The surface of ThiS, an archaeal thiamine biosynthesis protein, poses a problem of mixed chemistry. At the site considered here, strands and loops present lysines and glutamates side by side, with a few aliphatic residues among them. A binder that covers such a surface displaces water from charges of both signs and must compensate for doing so. The binder in this case is an antibody Fv, numbered sequentially along each chain. All the structures and outcomes described are model predictions, and none comes from experiment.

Target: MIIKAVLSPEKNEKKIELLENSTALDMLKNLDLNPDVMIVIRNEVPIPVDEKLKDKDVLNIIRVVSGG

Starting Fv: VH: QVQLQQPGAELVQPGTSVRLSCKASGYTFTSNKIHWVKQRPGQGLEWIGEIYAGSGNTNYNEKFKTKATLTVDKSSSTAYMQLSSLTSEDSAVYYCTRSRDSRLYIDYWGQGTLVTVSA VL: DIQMTQSPASLSASVGETVTITCRASGNVYGFVAWYQQKQGKSPQLLVYNSDDLADGVPSRFSGSESGTQYSLKINSLQPEDFGSYYCQHDLDLPYTFGSGTKLELK

Folding the sequences together gives this model.
């Protein structure tokens, strides 16, 4: 399956090929991003990292701002 | 209501430049891309390029890379396209369009600006 | 660059007929295809995205489909407001090319 990731703040788009039943965690690992400090947003809603992705999903990825 | 306001027409001379404006309203400008699309009279559509309104990052169709320059002014929620070294081949309607960073496909089109290049 | 070969270039039909417009991508676009309607003298409007998802407010008589590298827009039971031009576009990779268009005219 093919998904697109949009990385903030730069707004760089990446096209990622993943195996069927891949999750947001699999996407983050493919991008070499630490899931503990990232929020994955689909359709303007945060999703958990164990959420299964669908073909043609667009995922916006932002770093969690540290605040106590 | 999403709106993309463009001036209706520009009459320009060959060899000059023109800057087309696209004023956005009804949505968060900096969470969206603006694309520009060319339509010559009686012809189809050509994708020129895109700009992320939040970062200012651009991507161009190679065909237009030396013709068009895309910029944004975040304070006025306005996107601009400058067309340089105008020739008769540049006479067309130019649309600004929007895509959400969350979706990426074009979902809104401006009314278009008719650019006429004549001596 | 991926080209979108759209057919037919023009089509005449009557109100109530069902029509199909096709686009063939020159390379795999994995369903990243949108369809637009442009009425005479107006700007284009989105009908379908991701090959088969209907945009908000678009009547259910419109549908999109995909088969390999071929993408289709079907309009069931044409209405008077459906006449105009239709364009496909892929948005997989740069540049995001459009099909050449199909002019749908009243017979």
């Amino acid at each position: 399956m093919i998904i697109k990731a949009v990385l903030s703040p730069e707004k760089n788009e990446k096209k990622i090929e993943l195996l069927e039943n891949s999750t947001a965690l699999d996407m983050l690992k493919n991008l070499d991003l630490n899931p503990d400090v990232m929020i994955v947003i689909r359709n303007e809603v945060p999703i958990p990292v164990d959420e299964k992705l669908k073909d043609k999903d667009v995922l916006n990825i932002i770093r969690v701002v540290s605040g106590g | 209501q999403v709106q993309l306001q463009q001036p209706g027409a520009e009459l320009v001379q060959p060899g000059t430049s023109v800057r087309l404006s696209c004023k956005a309203s009804g949505y968060t400008f900096t969470s969206n891309k603006i694309h520009w699309v060319k339509q010559r009279p009686g012809q189809g559509l050509e994708w020129i390029g895109e700009i992320y309104a939040g970062s200012g990052n651009t991507n161009y169709n190679e065909k237009f890379k030396t013709k068009a320059t895309l910029t944004v002014d975040k304070s006025s929620s306005t996107a601009y396209m400058q067309l340089s070294s105008l020739t008769s081949e540049d006479s067309a309607v130019y649309y600004c369009t929007r895509s959400r960073d969350s979706r990426l496909y074009i979902d809104y089109w401006g009314q278009g600006t008719l650019v006429t290049v004549s001596a | 660059d991926i080209q979108m070969t759209q057919s037919p270039a023009s089509l005449s039909a009557s109100v109530g007929e069902t029509v199909t417009i096709t686009c063939r991508a020159s390379g795999n676009v994995y369903g990243f295809v949108a369809w637009y309607q442009q009425k005479q003298g107006k700007s284009p409007q989105l009908l379908v995205y991701n090959s088969d998802d209907l945009a908000d407010g678009v009547p259910s008589r419109f549908s999109g489909s995909e088969s390999g590298t071929q993408y289709s827009l079907k309009i069931n039971s044409l209405q008077p407001e459906d006449f105009g031009s239709y364009y496909c576009q892929h948005d997989l990779d740069l540049p995001y090319t459009f099909g050449s268009g199909t002019k749908l005219e009243l017979k």

In the starting complex, heavy-chain Leu104 lies against the target's Lys4, Val6, Glu13 and Val58, while light-chain Phe32 covers its Ile2, Lys4 and Lys56. Heavy-chain Lys33 and Asp101 form salt bridges with target Glu13 and Lys11, respectively, and light-chain Asp93 pairs with target Lys15. Each variant is built on the incumbent, the best design so far, and compared with it.

Light-chain Tyr30Phe + Leu92Trp is predicted to boost binding. Position 30, in CDR-L1, stays against target Ile2 without its hydroxyl. In CDR-L3, the tryptophan touches Ile2 as well as target Lys15, and its backbone hydrogen bond goes to Lys15 where the leucine's went to Lys4. Light-chain Asp91 also gains a salt bridge to target Lys4. Fuller burial of Ile2 may help, though neither mutation can be credited separately. This variant becomes the incumbent.

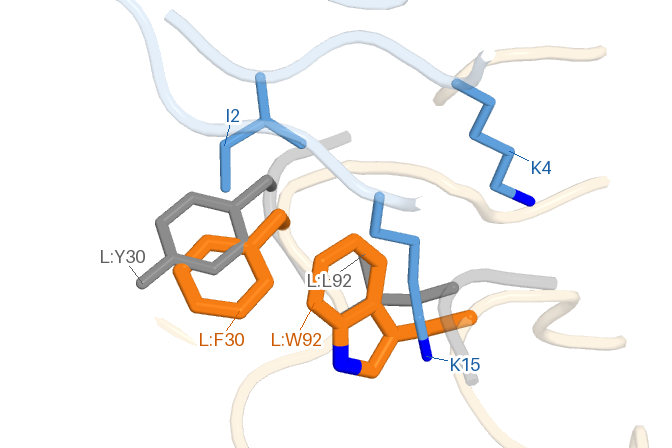
Light-chain Tyr30Phe + Leu92Trp beside target Ile2, Lys4 and Lys15, with old side chains in gray, new ones in orange and target residues in blue. In every panel, a dashed line is a polar contact in that particular model; the discussion ignores those that don't recur across predictions.

With heavy-chain Asp101Glu + Ser102Pro, the modelled interface deteriorates sharply, and the Fv has no reliable placement. In the incumbent, these CDR-H3 residues are well engaged: Asp101 pairs with target Lys11 and bonds through its backbone to Asn60, and Ser102 hydrogen-bonds to target Glu44. Glutamate pushes the charge farther out, while proline removes the hydroxyl and constrains the loop. Either could be responsible.

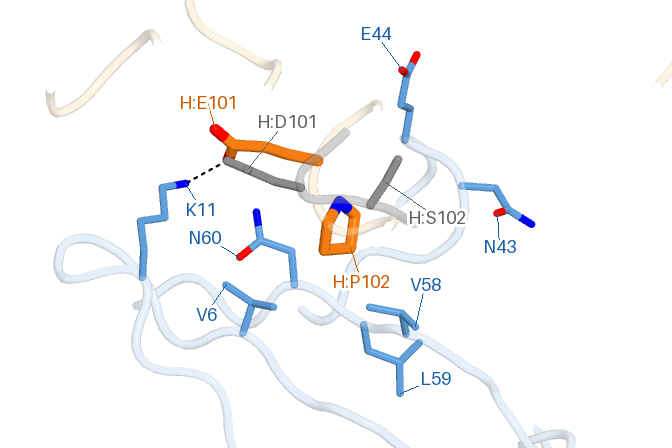
Heavy-chain Asp101Glu + Ser102Pro near target Lys11, Glu44 and Asn60.

Heavy-chain Ser102Leu + light-chain Phe30Tyr + Asn50Phe is far less likely to bind, by the model, which finds no dependable pose. Leucine cannot replace the serine's hydrogen bond to target Glu44, and phenylalanine adds bulk where Asn50, in CDR-L2, rested against target Lys56. These seem likelier causes than the tyrosine, which the starting design accommodated beside target Ile2.

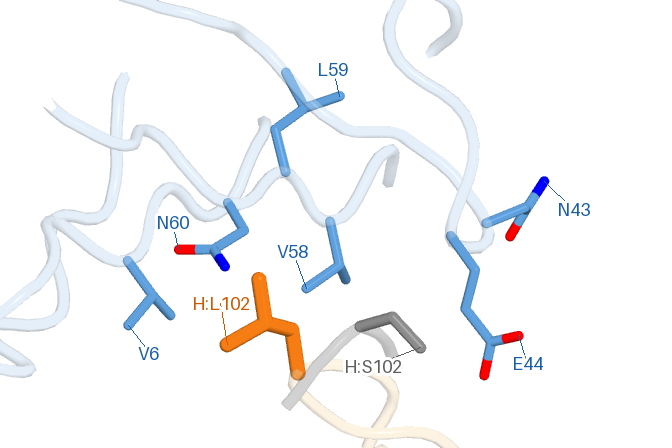
Heavy-chain Ser102Leu near target Asn43, Glu44 and Val58.

Heavy-chain Tyr52Phe alone is expected to reduce affinity greatly, leaving the binding mode uncertain. This CDR-H2 tyrosine lies across target Lys11 and Glu13, hydrogen-bonding to the backbone of the former and to the latter. Since only a hydroxyl is removed, the incumbent appears to rely on that group to satisfy this polar patch.

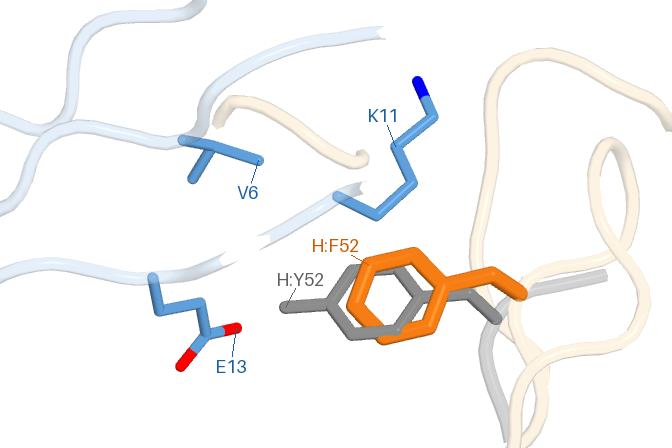
Heavy-chain Tyr52Phe beside target Val6, Lys11 and Glu13.

Heavy-chain Asp101Leu + light-chain Gly31Lys + Trp92Phe is predicted to diminish binding severely. Leu101 keeps its contact with target Lys11 and its backbone bond to Asn60, but cannot form the salt bridge. Phe92 holds target Lys15 but loses Ile2, and heavy-chain Ser55 loses a hydrogen bond to the target's Glu10 backbone. Light-chain Lys31 does gain a salt bridge to target Asp55, and the contacts around target Lys56 rearrange. The new ion pair evidently does not offset the combined losses.

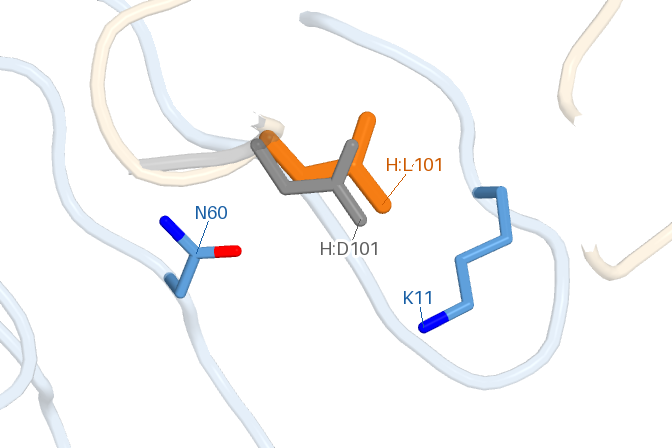
Heavy-chain Asp101Leu beside target Lys11 and Asn60.

The modelled interface also deteriorates greatly with light-chain Phe30Ile + Asp91Ile + Tyr96Trp. Ile30 still meets target Ile2, and Ile91 keeps the backbone bond to target Lys4 while giving up the salt bridge. Tyr96 only grazed target Glu13, and tryptophan makes no lasting contact. Heavy-chain Tyr52 loses its hold on Glu13 and on the Lys11 backbone, despite new light-chain bonds to target Lys56. Added bulk in CDR-L3 may be disturbing the neighbouring heavy chain.

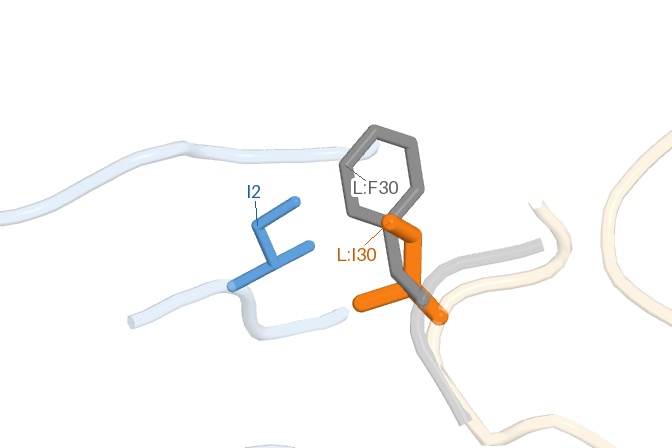
Light-chain Phe30Ile beside target Ile2.

Heavy-chain Ser102Gly + light-chain Asn50Arg is much less likely to bind, by the model, and settles into no clear pose. Glycine forfeits the hydrogen bond to target Glu44 and loosens the loop, while arginine brings a positive charge toward target Lys56. Both are plausible liabilities, and their effects cannot be separated.

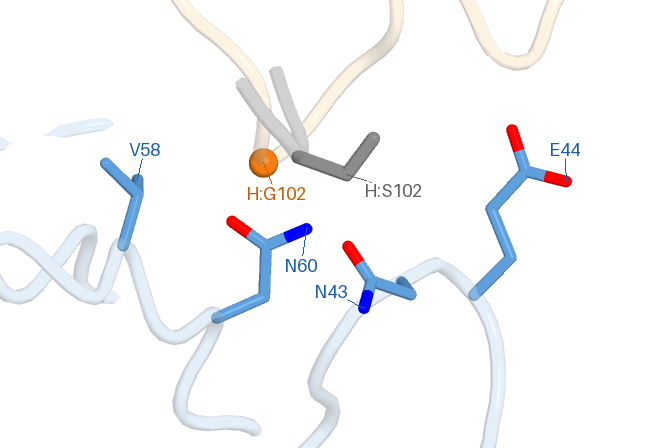
Heavy-chain Ser102Gly near target Asn43, Glu44 and Asn60.

Light-chain Asp91Trp is expected to reduce affinity steeply, and the complex can no longer be placed with confidence. The aspartate engaged target Lys4 through both backbone and carboxylate. A large indole probably leaves too little room for that lysine, besides offering it no countercharge.

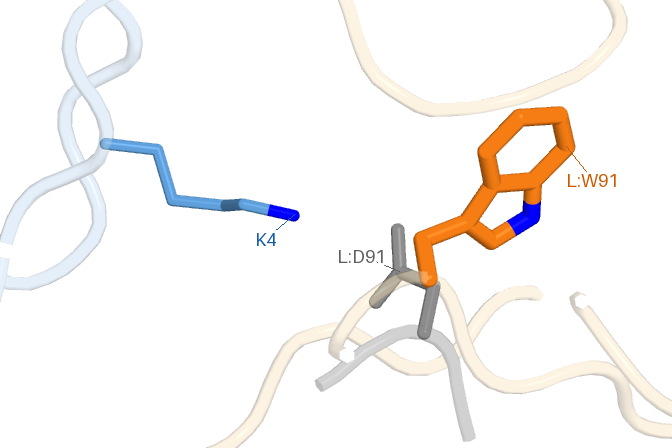
Light-chain Asp91Trp beside target Lys4.

Light-chain Phe30Arg is predicted to boost binding. Arginine preserves the contact with target Ile2 and adds a salt bridge to target Glu17, although light-chain Glu66 loses its pairing with target Lys56. The likely advantage is that arginine suits a boundary between nonpolar and acidic surface: its methylenes can cover the isoleucine while its guanidinium reaches the carboxylate. The variant takes over as incumbent.

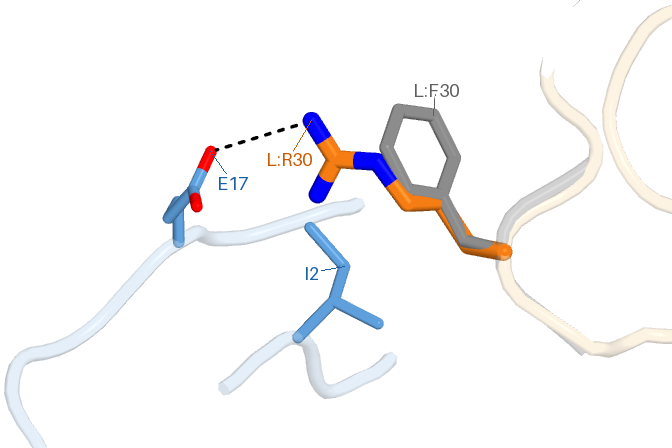
Light-chain Phe30Arg with target Ile2 and Glu17.

For heavy-chain Tyr52Asp + light-chain Gly31Tyr, the modelled interface deteriorates drastically and no trustworthy pose remains. Aspartate removes the ring that lay on target Lys11 and Glu13 and puts a negative charge near the glutamate. The new tyrosine may also crowd target Lys56, which the glycine only brushed.

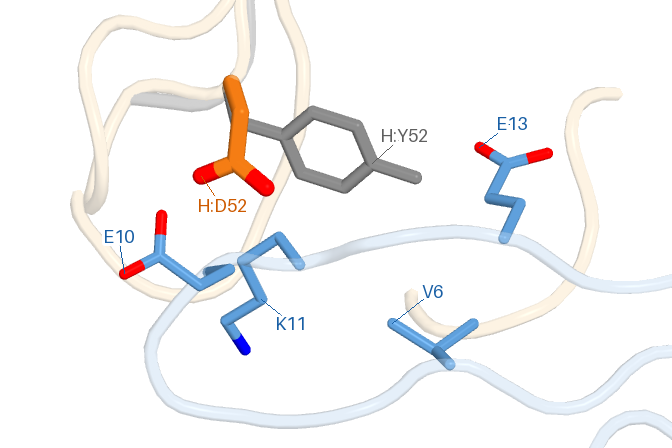
Heavy-chain Tyr52Asp, laid onto the earlier design's pose, with target Glu10, Lys11 and Glu13.

Light-chain Arg30Tyr + Trp92Leu + Leu94Pro is less likely to bind, by the model. Tyr30 touches target Ile2 but loses the salt bridge to Glu17. Leu92 stays on target Lys15, leaves Ile2 and returns its backbone bond to Lys4, whose salt bridge with light-chain Asp91 disappears. Position 94 makes no persistent target contact with either residue. The decline fits the value of Arg30, without isolating it.

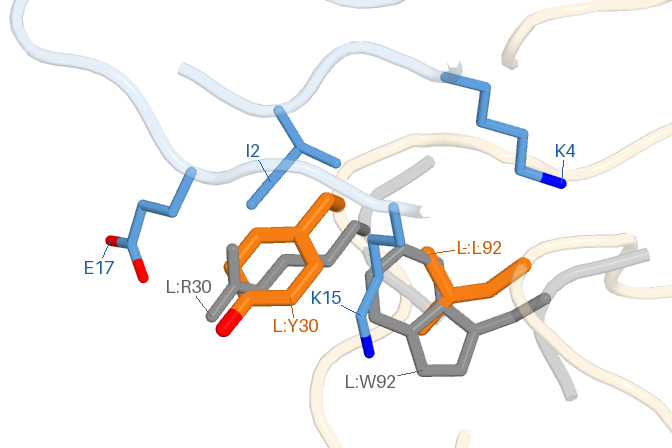
Light-chain Arg30Tyr + Trp92Leu with target Ile2, Lys4, Lys15 and Glu17.

Heavy-chain Tyr52Phe, now on the Arg30 incumbent, is again predicted to diminish binding severely. The pose becomes indeterminate once the hydroxyl that served target Lys11 and Glu13 is gone. The added salt bridge on the light chain apparently cannot compensate.

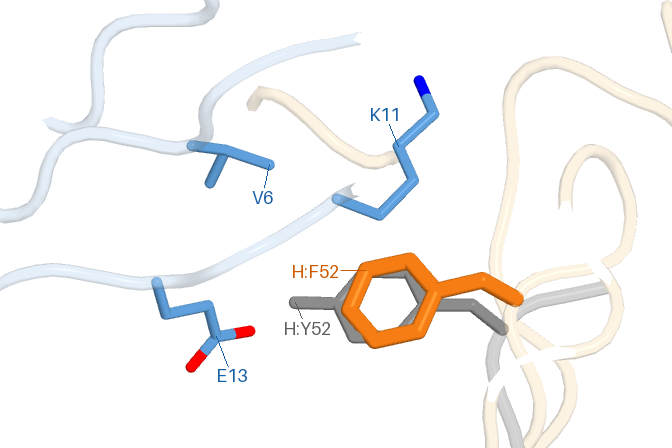
Heavy-chain Tyr52Phe near target Val6, Lys11 and Glu13.

Heavy-chain Thr30Val + Tyr52Phe + light-chain Trp92Leu is expected to enhance affinity. Phe52 rests on target Lys11 without the tyrosine's hydrogen bonds, but other groups step in: heavy-chain Asn57 bonds to the target's Lys11 backbone and Asn12, and light-chain Tyr96 bonds to target Glu13. Leu92 contacts target Ile2 and Lys15 and makes a backbone bond to Lys4. Val30, in CDR-H1, just grazes Lys11, where threonine had no stable contact. Light-chain Asp91 loses its salt bridge to Lys4, and heavy-chain Arg103 loses a hydrogen bond to target Asn43.

The hydroxyl at position 52 thus seems dispensable when its partners are satisfied in another way. The contacts do not show how the accompanying mutations permit this, so the credit belongs to the combination, which becomes the incumbent.

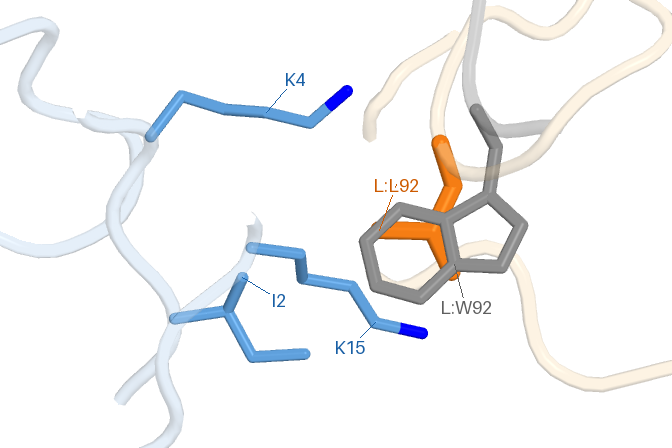
Light-chain Trp92Leu with target Ile2, Lys4 and Lys15.

With heavy-chain Asn57Thr, the modelled interface deteriorates greatly. Threonine bonds to the backbone of target Glu10 in place of the asparagine's links to Lys11 and Asn12, and heavy-chain Ser102 loses its bond to target Glu44. The shorter, branched side chain probably cannot bridge the same groups as the amide.

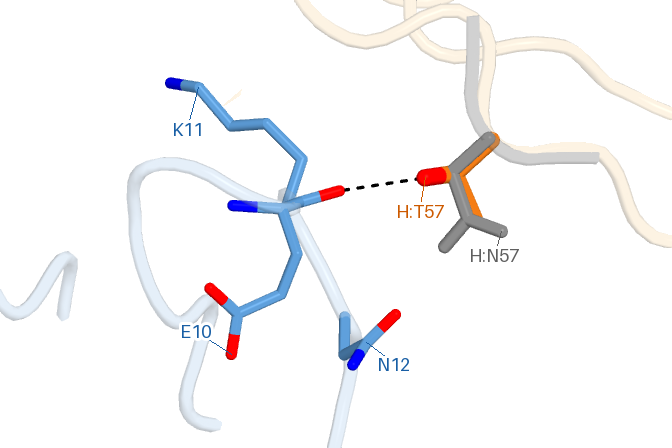
Heavy-chain Asn57Thr beside target Glu10, Lys11 and Asn12.

Light-chain Tyr96Gln is far less likely to bind, by the model, with no well-defined pose. Glutamine can donate a hydrogen bond, but probably lacks the reach and rigidity with which tyrosine presents its hydroxyl to target Glu13.

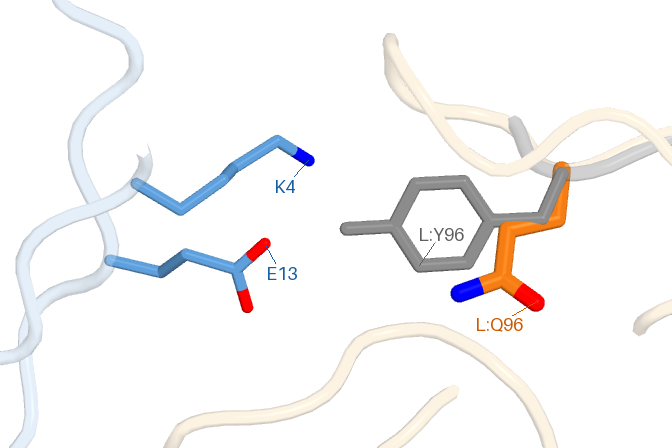
Light-chain Tyr96Gln, laid onto the earlier design's pose, with target Lys4 and Glu13.

The best design overall carries heavy-chain Thr30Val + Tyr52Phe + light-chain Tyr30Arg, with light-chain position 92 back at leucine. Its interface is modelled with confidence, and it is far more likely to bind than the starting Fv, by the model.

Final Fv: VH: QVQLQQPGAELVQPGTSVRLSCKASGYTFVSNKIHWVKQRPGQGLEWIGEIFAGSGNTNYNEKFKTKATLTVDKSSSTAYMQLSSLTSEDSAVYYCTRSRDSRLYIDYWGQGTLVTVSA VL: DIQMTQSPASLSASVGETVTITCRASGNVRGFVAWYQQKQGKSPQLLVYNSDDLADGVPSRFSGSESGTQYSLKINSLQPEDFGSYYCQHDLDLPYTFGSGTKLELK

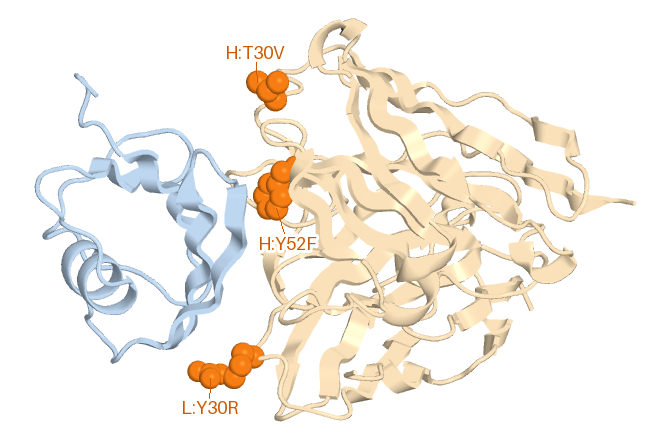
The whole final complex, with the target in pale blue, the binder in pale orange and side chains that differ from the start as orange spheres.

For this target, the predictions favor nonpolar contacts closely bordered by matched polar groups. Heavy-chain Leu104 and light-chain Phe32, neither of them varied, join light-chain Leu92 in covering the aliphatic surface around target Ile2, Lys4, Val6 and Val58. Light-chain position 30 does best as arginine, spanning target Ile2 and Glu17. Heavy-chain Lys33 and Asp101 and light-chain Asp93 supply countercharges for target Glu13, Lys11 and Lys15, and heavy-chain Ser102 offers a small hydroxyl to target Glu44. Heavy-chain position 52 calls for an aromatic ring on target Lys11, either tyrosine or a phenylalanine supported by hydrogen bonds from heavy-chain Asn57 and light-chain Tyr96.

The predictions disfavor bulky hydrophobes at light-chain position 91 and the removal of hydrogen-bonding groups whose partners find no substitute. On the weaker evidence of combined mutations, they also disfavor replacing heavy-chain Asp101 or Ser102, or enlarging light-chain Gly31 or Asn50 beside target Lys56.